Editing an antibody against a DUF5679 domain-containing protein

The target, a DUF5679 domain-containing protein: MNEPTPSGPAPTQPSPVMGYCVKCREKRTMKDAKEVTMPGKGGERRAMKGVCEKCGTGMYRILGKK

The starting antibody Fv, numbered sequentially along each chain: VH: QVQLQESGPGLVKPSETLSLTCTVSGGSSDDGPYFVGWIRQPPGKGLEWIGSIFSVGEIFYNPSLKSRVTISVDTSKNQFSLKMNSMTAADTAVYYCARGRPPFIEGIITLGNLEFDYWGQGTLVTVSS VL: QSALTQPPSVSGAPGQRVAISCTGSSANIGAGNYVHWYQQLPRTAPKLLIYGNNKRPSGVPDRFSGSQSGTSASLVITGLQPEDEADYFCQSDDDSDNALVFGTGTKVTVL

Co-folded model of the target and the binder:
């Protein structure tokens, strides 16, 4: 047995917010991600707001409605 | 069918403040997220970016103008404002507003690399001493 | 911040090919930022001509094409027509100061 399997479910960590950074031209992790609301068709929309981990450009991931 | 229209005074005295409004109309309000950019062009000269505002208030300014420029939005009216203090003869130009579209790929909006796909017709602002 | 450098003018006869360079730096075009191009007909507002280096909006003829390599970009007009006589501007982001920059502009004259 090289490594034991953890017993019981591990605590759930938030998944990193990943997305294509147009400036880097690669998929990157969104740093400092936080949920915000923004206007949209049919009411407010949820989004994750953050920055590209590599180049620092602002990024939004659009989520579903609240 | 998106239309942008600049409005404001055509004549400003030296040292005073320019105030312009851009009203965005037509098209679908659900064409995706957009910026409004302010761009100016002195007569016979090139284009100079003044600043851009994302409709929820994220603002970017030209660093050379930032100390005297304020850009804002009234999202309920799709009205965007430009205020520029301490006007001089060097600020005489046609002032445009334009809709800036950020890249949107796989559910991600990247702020930057704006393409200005619709422009107002521009308004000449003369600073007369 | 520095503008992107373009030749002040280029000219060609109807039917010919002209090319307009847009020279930047490692902080703008060379950082991988997109290059956009605008056509400004006399006494009119600029109009988006090419976006994302090489894409044409609906209604722009395919005789207009764009490319980007290294720290520079190019707009090519083939089959030059009298209505192409205009000013042309490139645009890119500059990452050094988080600014948006335009090129110095090129007047295309149709002979």
């Amino acid at each position: 047995m090289n490594e034991p399997t953890p017993s019981g479910p591990a605590p759930t960590q938030p998944s990193p917010v990943m997305g294509y950074c147009v400036k880097c031209r690669e998929k990157r992790t969104m740093k400092d991600a936080k949920e915000v609301t923004m206007p949209g068709k049919g009411g407010e929309r949820r989004a994750m707001k953050g920055v590209c981990e590599k180049c620092g450009t602002g990024m939004y991931r659009i989520l579903g409605k609240k | 069918q998106v239309q942008l229209q600049e409005s404001g005074p055509g004549l400003v005295k030296p040292s005073e403040t320019l105030s312009l409004t851009c009203t965005v109309s037509g098209g679908s309000s659900d064409d995706g997220p957009y910026f409004v950019g302010w761009i100016r062009q002195p007569p016979g000269k090139g284009l100079e970016w003044i600043g851009s505002i994302f409709s929820v208030g994220e603002i970017f300014y030209n660093p050379s103008l930032k100390s005297r420029v304020t850009i804002s939005v009234d999202t309920s009216k799709n009205q965007f404002s430009l205020k520029m203090n301490s006007m001089t003869a060097a600020d005489t130009a046609v002032y445009y507003c334009a809709r800036g579209r950020p890249p949107f790929i796989e559910g991600i909006i990247t702020l930057g690399n704006l393409e200005f796909d619709y422009w107002g017709q521009g308004t000449l602002v003369t600073v007369s001493s | 911040q520095s503008a992107l450098t373009q030749p002040p003018s280029v000219s060609g006869a109807p039917g010919q090919r002209v090319a307009i360079s847009c020279t930047g730096s490692s902080a703008n075009i060379g950082a991988g930022n997109y290059v956009h191009w605008y056509q400004q007909l006399p006494r009119t507002a600029p109009k988006l001509l090419i976006y994302g280096n090489n894409k044409r909006p609906s209604g722009v003829p395919d005789r207009f094409s764009g490319s980007q390599s290294g720290t520079s970009a190019s707009l090519v007009i083939t089959g030059l027509q009298p209505e192409d006589e205009a000013d042309y501007f490139c645009q890119s982001d500059d990452d050094s100061d988080n600014a948006l920059v335009f090129g110095t502009g090129t007047k295309v004259t149709v002979l």

The complex structures and the effects on binding were all predicted, not measured.

The first variant changed heavy isoleucine 108 to glycine and light tyrosine 34 to proline. Ile108 had packed against target Gly19, Met59 and Arg61, and Tyr34 against target Val22 and Arg25. Computed binding fell sharply, and the antibody could not be placed reliably. Glycine removes a side chain and proline constrains the backbone, so either could have been responsible.

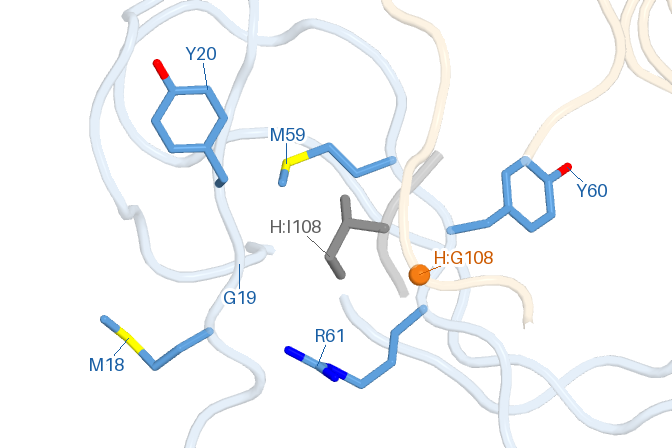
Heavy isoleucine 108 to glycine, overlaid on the earlier pose near target Gly19, Met59 and Arg61, with the old side chain gray, the new residue orange and the target blue. Only one of the repeated predictions is pictured each time, with dashes for its possible hydrogen bonds; only those that persist from model to model count as bonds in the text.

Heavy proline 103, which rested on target Val22, was changed to methionine. The result was a large predicted loss, with no dependable binding pose. The rigid proline ring may have helped shape the heavy CDR3 loop.

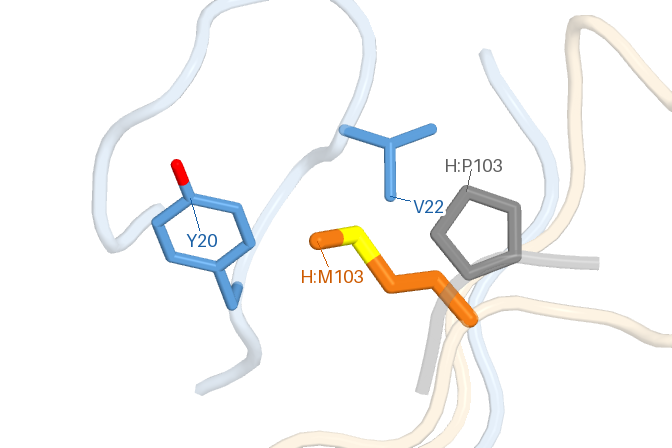
Heavy proline 103 to methionine, with target Tyr20 and Val22.

Next came heavy phenylalanine 54 to leucine with heavy isoleucine 109 to leucine. Phe54 had packed on target Met38 and Tyr60, while Ile109 touched target Ile62 and hydrogen-bonded to Tyr60, backbone to backbone. Computed binding went down. Leu109 kept both contacts, but Leu54 had no stable partner. This points toward the missing aromatic ring, although the edits were not tested separately.

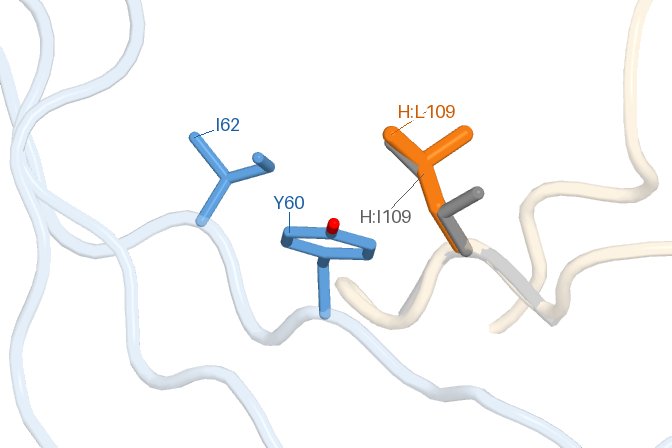
Heavy isoleucine 109 to leucine, with target Tyr60 and Ile62.

Light tyrosine 34, lying against target Val22 and Arg25, was then changed to aspartate. This gave a predicted gain, and the variant became the running best. Asp34 gave up the packing and formed a salt bridge with Arg25, whose positive charge apparently made a carboxylate a better partner than a ring.

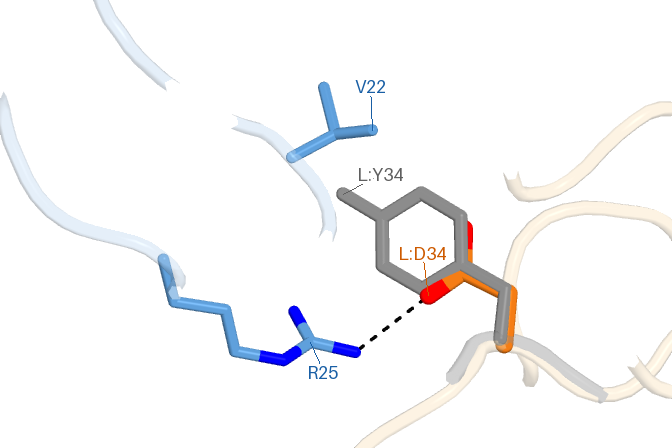
Light tyrosine 34 to aspartate, with target Val22 and Arg25.

On that background, heavy isoleucine 108 to threonine altered the side chain touching target Gly19, Met59 and Arg61. Computed binding rose, and the edit joined the running best. Thr108 left Arg61 but kept the other two contacts, packed on target Tyr20 and hydrogen-bonded to its backbone. Heavy Glu106 also settled against Tyr20. Threonine is branched like isoleucine but carries a hydroxyl, which probably suited the exposed backbone of this strand.

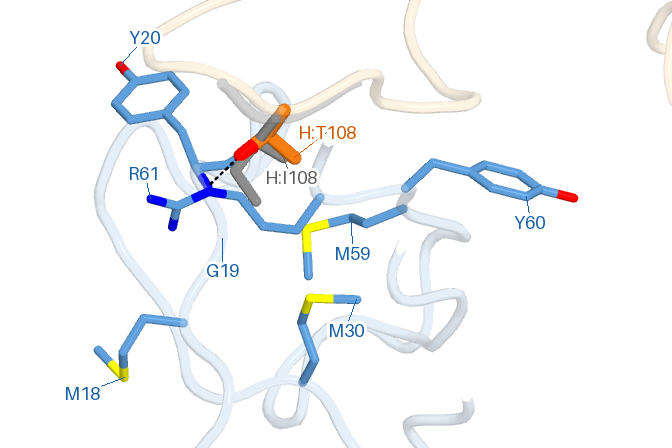
Heavy isoleucine 108 to threonine, with target Gly19, Tyr20, Met59 and Arg61.

Heavy glycine 112, which only grazed target Lys23 and Thr57, was changed to glutamine. A predicted loss followed. Gln112 merely brushed Thr57, while light Gly32 lost its backbone hydrogen bond to target Arg25, and the salt bridges from light Asp34 to Arg25 and light Asp93 to Lys23 disappeared. The added bulk may have pushed the light chain out of position.

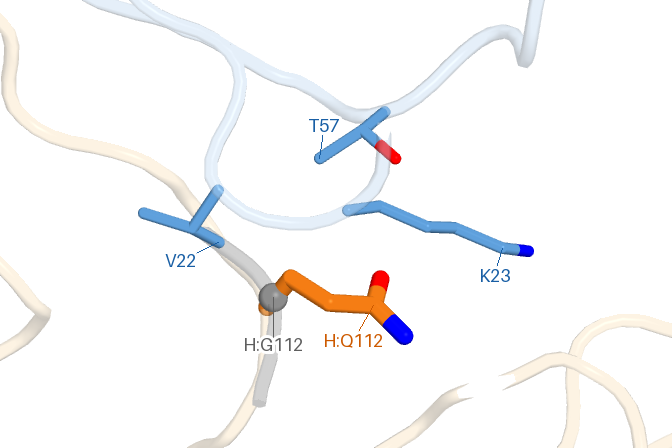
Heavy glycine 112 to glutamine, with target Val22, Lys23 and Thr57.

Another variant changed heavy leucine 111 to glycine. Leu111 had packed on target Gly58 and Tyr60 and shared a backbone hydrogen bond with Gly58. Computed binding dropped steeply, leaving the pose uncertain. Glycine can still make backbone bonds, so lost hydrophobic packing or a looser loop was the likelier cause.

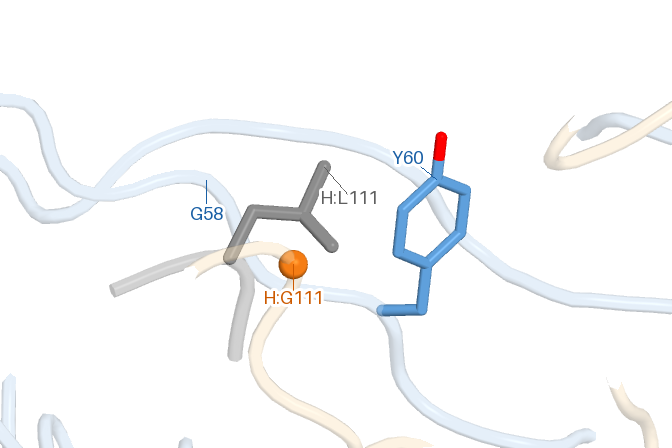
Heavy leucine 111 to glycine, with target Gly58 and Tyr60.

Heavy phenylalanine 54 to glycine was paired with heavy isoleucine 109 to proline. Phe54 had covered target Met38 and Tyr60, and Ile109 had bonded to the Tyr60 backbone and touched target Ile62. The predicted loss was large, and no convincing complex emerged. Glycine offers no ring for packing, and proline lacks the amide hydrogen used in strand pairing, so both were plausible causes.

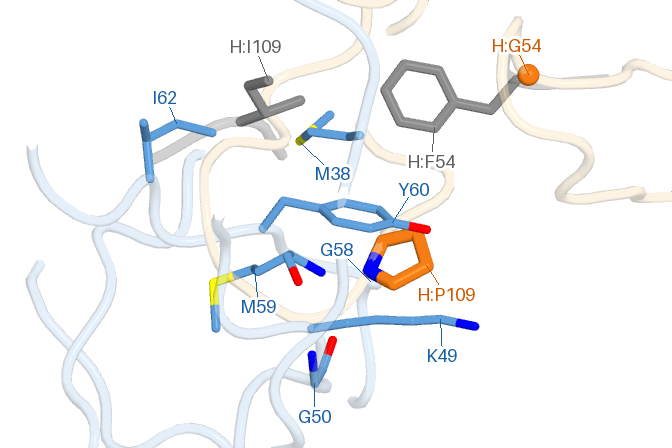
Heavy phenylalanine 54 to glycine and isoleucine 109 to proline, overlaid on the earlier pose near target Met38, Tyr60 and Ile62.

Light aspartate 95, a salt-bridge partner of target Lys23, was changed to alanine. Computed binding went down markedly. Ala95 made no lasting contact with the target, suggesting that the charge pair had been an important anchor for the light chain.

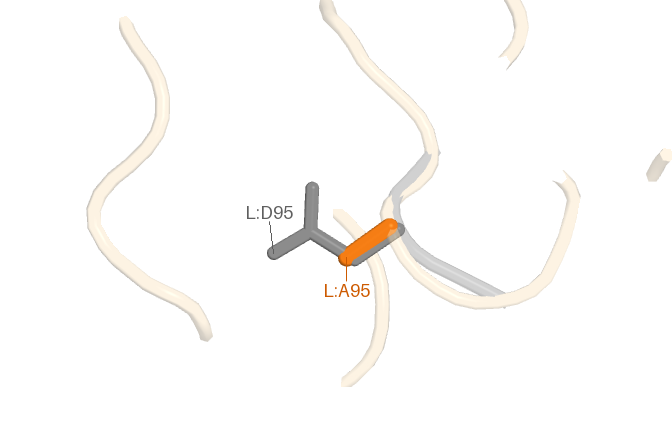
Light aspartate 95 to alanine, with the earlier binder overlaid on the new pose and no target residue near enough to draw.

Heavy isoleucine 109 to aspartate came together with light asparagine 53 to leucine. Ile109 had met target Tyr60 and Ile62, whereas Asn53 only skimmed target Arg25. The pair brought a large predicted loss and no trustworthy pose. A charge on a hydrophobic patch seemed the likelier problem, though the light edit could have contributed.

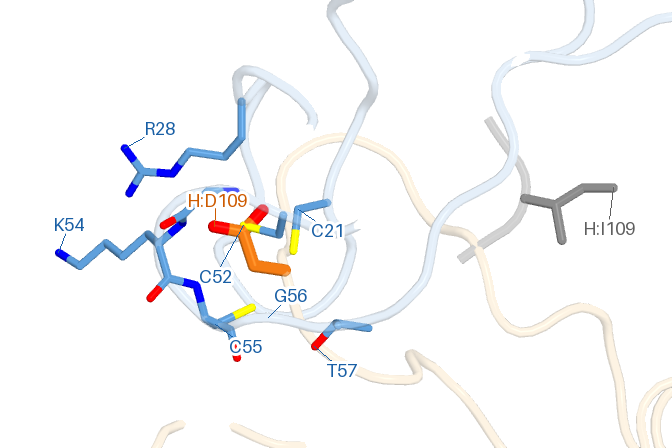
Heavy isoleucine 109 to aspartate, overlaid on the earlier pose, with target Cys21, Arg28, Cys55 and Thr57.

Heavy leucine 111 to arginine replaced the side chain lying over target Gly58 and Tyr60. Computed binding declined severely. Arg111 retained the backbone bond and packing with Gly58 but no longer touched Tyr60. Together with the glycine result, this suggested that the position needed hydrophobic contact with the tyrosine as well as backbone pairing.

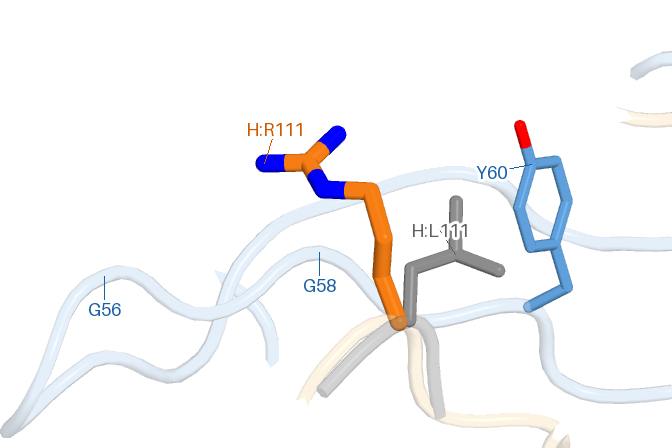
Heavy leucine 111 to arginine, with target Gly56, Gly58 and Tyr60.

Heavy aspartate 31 to glycine was combined with heavy threonine 110 to asparagine. Asp31 had no regular target contact, while Thr110 packed on target Val22 and hydrogen-bonded to the backbone of target Tyr20. Computed binding went up, and both edits entered the running best. Gly31 likewise made no steady contact. Asn110 kept the earlier interactions and added a hydrogen bond to the Val22 backbone. An amide can both donate and accept such bonds, which may explain the gain, but neither edit was tested alone.

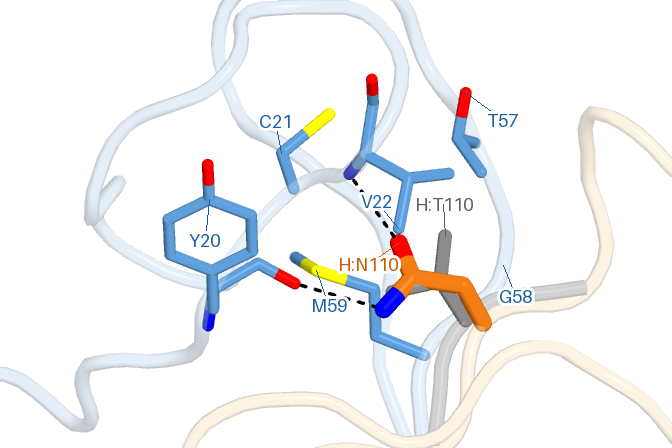
Heavy threonine 110 to asparagine, with target Tyr20, Cys21 and Val22.

Heavy glutamate 106 was then shortened to aspartate. It had formed a salt bridge with target Lys27 in the starting design, but by now only packed on target Tyr20. Computed binding was essentially unchanged, and the running best kept glutamate. Asp106 also packed on Tyr20, so the extra length seemed to matter little.

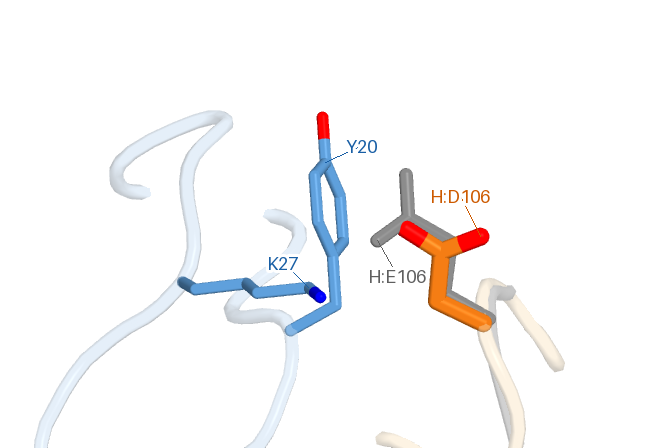
Heavy glutamate 106 to aspartate, with target Tyr20 and Lys27.

A further variant changed heavy phenylalanine 104 to leucine and heavy glycine 112 to tyrosine. Phe104 had packed on target Ile62, and Gly112 had lightly touched target Val22, Lys23 and Thr57. The outcome was a predicted loss. Leu104 hardly reached Ile62. Tyr112 packed on Lys23 and Thr57, but light Asn33 and Asp93 lost their contacts with Lys23, including the Asp93 salt bridge. This echoed the disruption seen with Gln112, although weaker packing at 104 may have shared the blame.

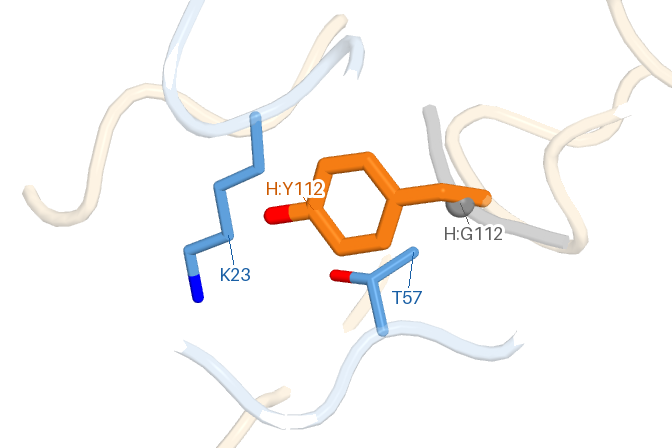
Heavy glycine 112 to tyrosine, with target Lys23 and Thr57.

Heavy isoleucine 109 was changed to arginine. In the running best it packed on target Met38, Tyr60 and Ile62 and paired with the Tyr60 backbone. Computed binding plunged, and no pose could be assigned with confidence. A long, charged side chain probably fitted poorly among these largely nonpolar neighbors.

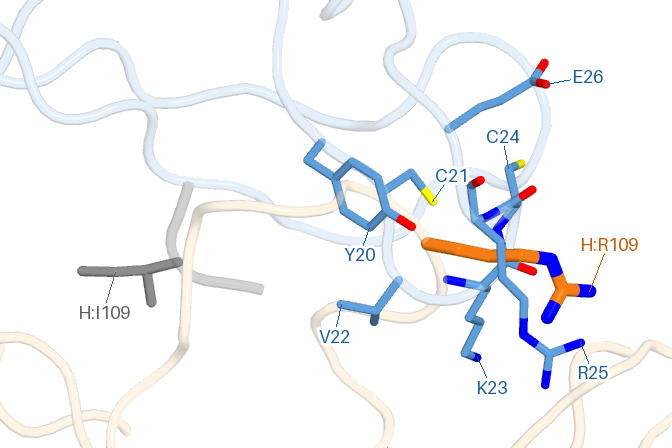
Heavy isoleucine 109 to arginine, overlaid on the earlier pose, with target Tyr20, Val22, Lys23 and Arg25.

The best design overall carried light tyrosine 34 to aspartate, heavy aspartate 31 to glycine, heavy isoleucine 108 to threonine and heavy threonine 110 to asparagine. It showed a large predicted gain over the start, with a confidently modelled interface.

Its sequence: VH: QVQLQESGPGLVKPSETLSLTCTVSGGSSDGGPYFVGWIRQPPGKGLEWIGSIFSVGEIFYNPSLKSRVTISVDTSKNQFSLKMNSMTAADTAVYYCARGRPPFIEGTINLGNLEFDYWGQGTLVTVSS VL: QSALTQPPSVSGAPGQRVAISCTGSSANIGAGNDVHWYQQLPRTAPKLLIYGNNKRPSGVPDRFSGSQSGTSASLVITGLQPEDEADYFCQSDDDSDNALVFGTGTKVTVL

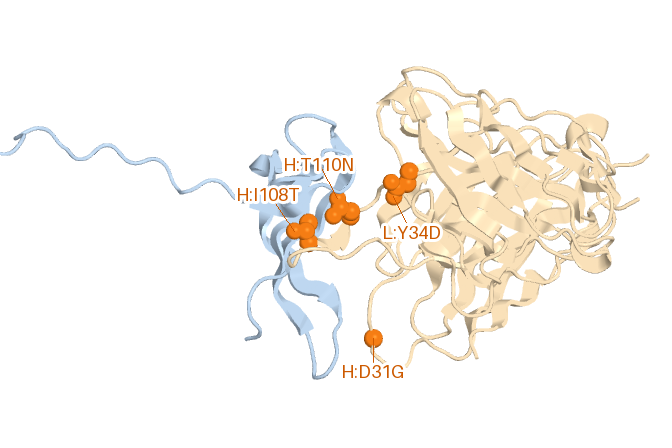
The whole final complex, with the target pale blue, the binder pale orange and the side chains that differ from the start as orange spheres.

The predictions favor a heavy CDR3 loop that pairs with the target backbone, through Gly107, Ile109 and Leu111 opposite target Ile62, Tyr60 and Gly58. They favor hydrophobic side chains at heavy 109 and 111, over the patch around target Tyr60, and proline at heavy 103 beside target Val22. The rings of heavy Phe54 and Phe104 also look worth keeping, though they were only changed in paired edits. Facing the backbone of target Tyr20 and Val22, small hydrogen-bonding side chains are preferred: threonine at heavy 108 and, less certainly, asparagine at heavy 110. Heavy 106 accepts either acidic residue.

On the light chain, the predictions favor aspartates at 34, 93 and 95 to meet target Arg25 and Lys23. They argue against removing that negative charge, putting charge at heavy 109 or 111, stripping the side chain from heavy 111, or adding bulk at heavy 112, where glycine appears to leave room for the light chain's salt bridges.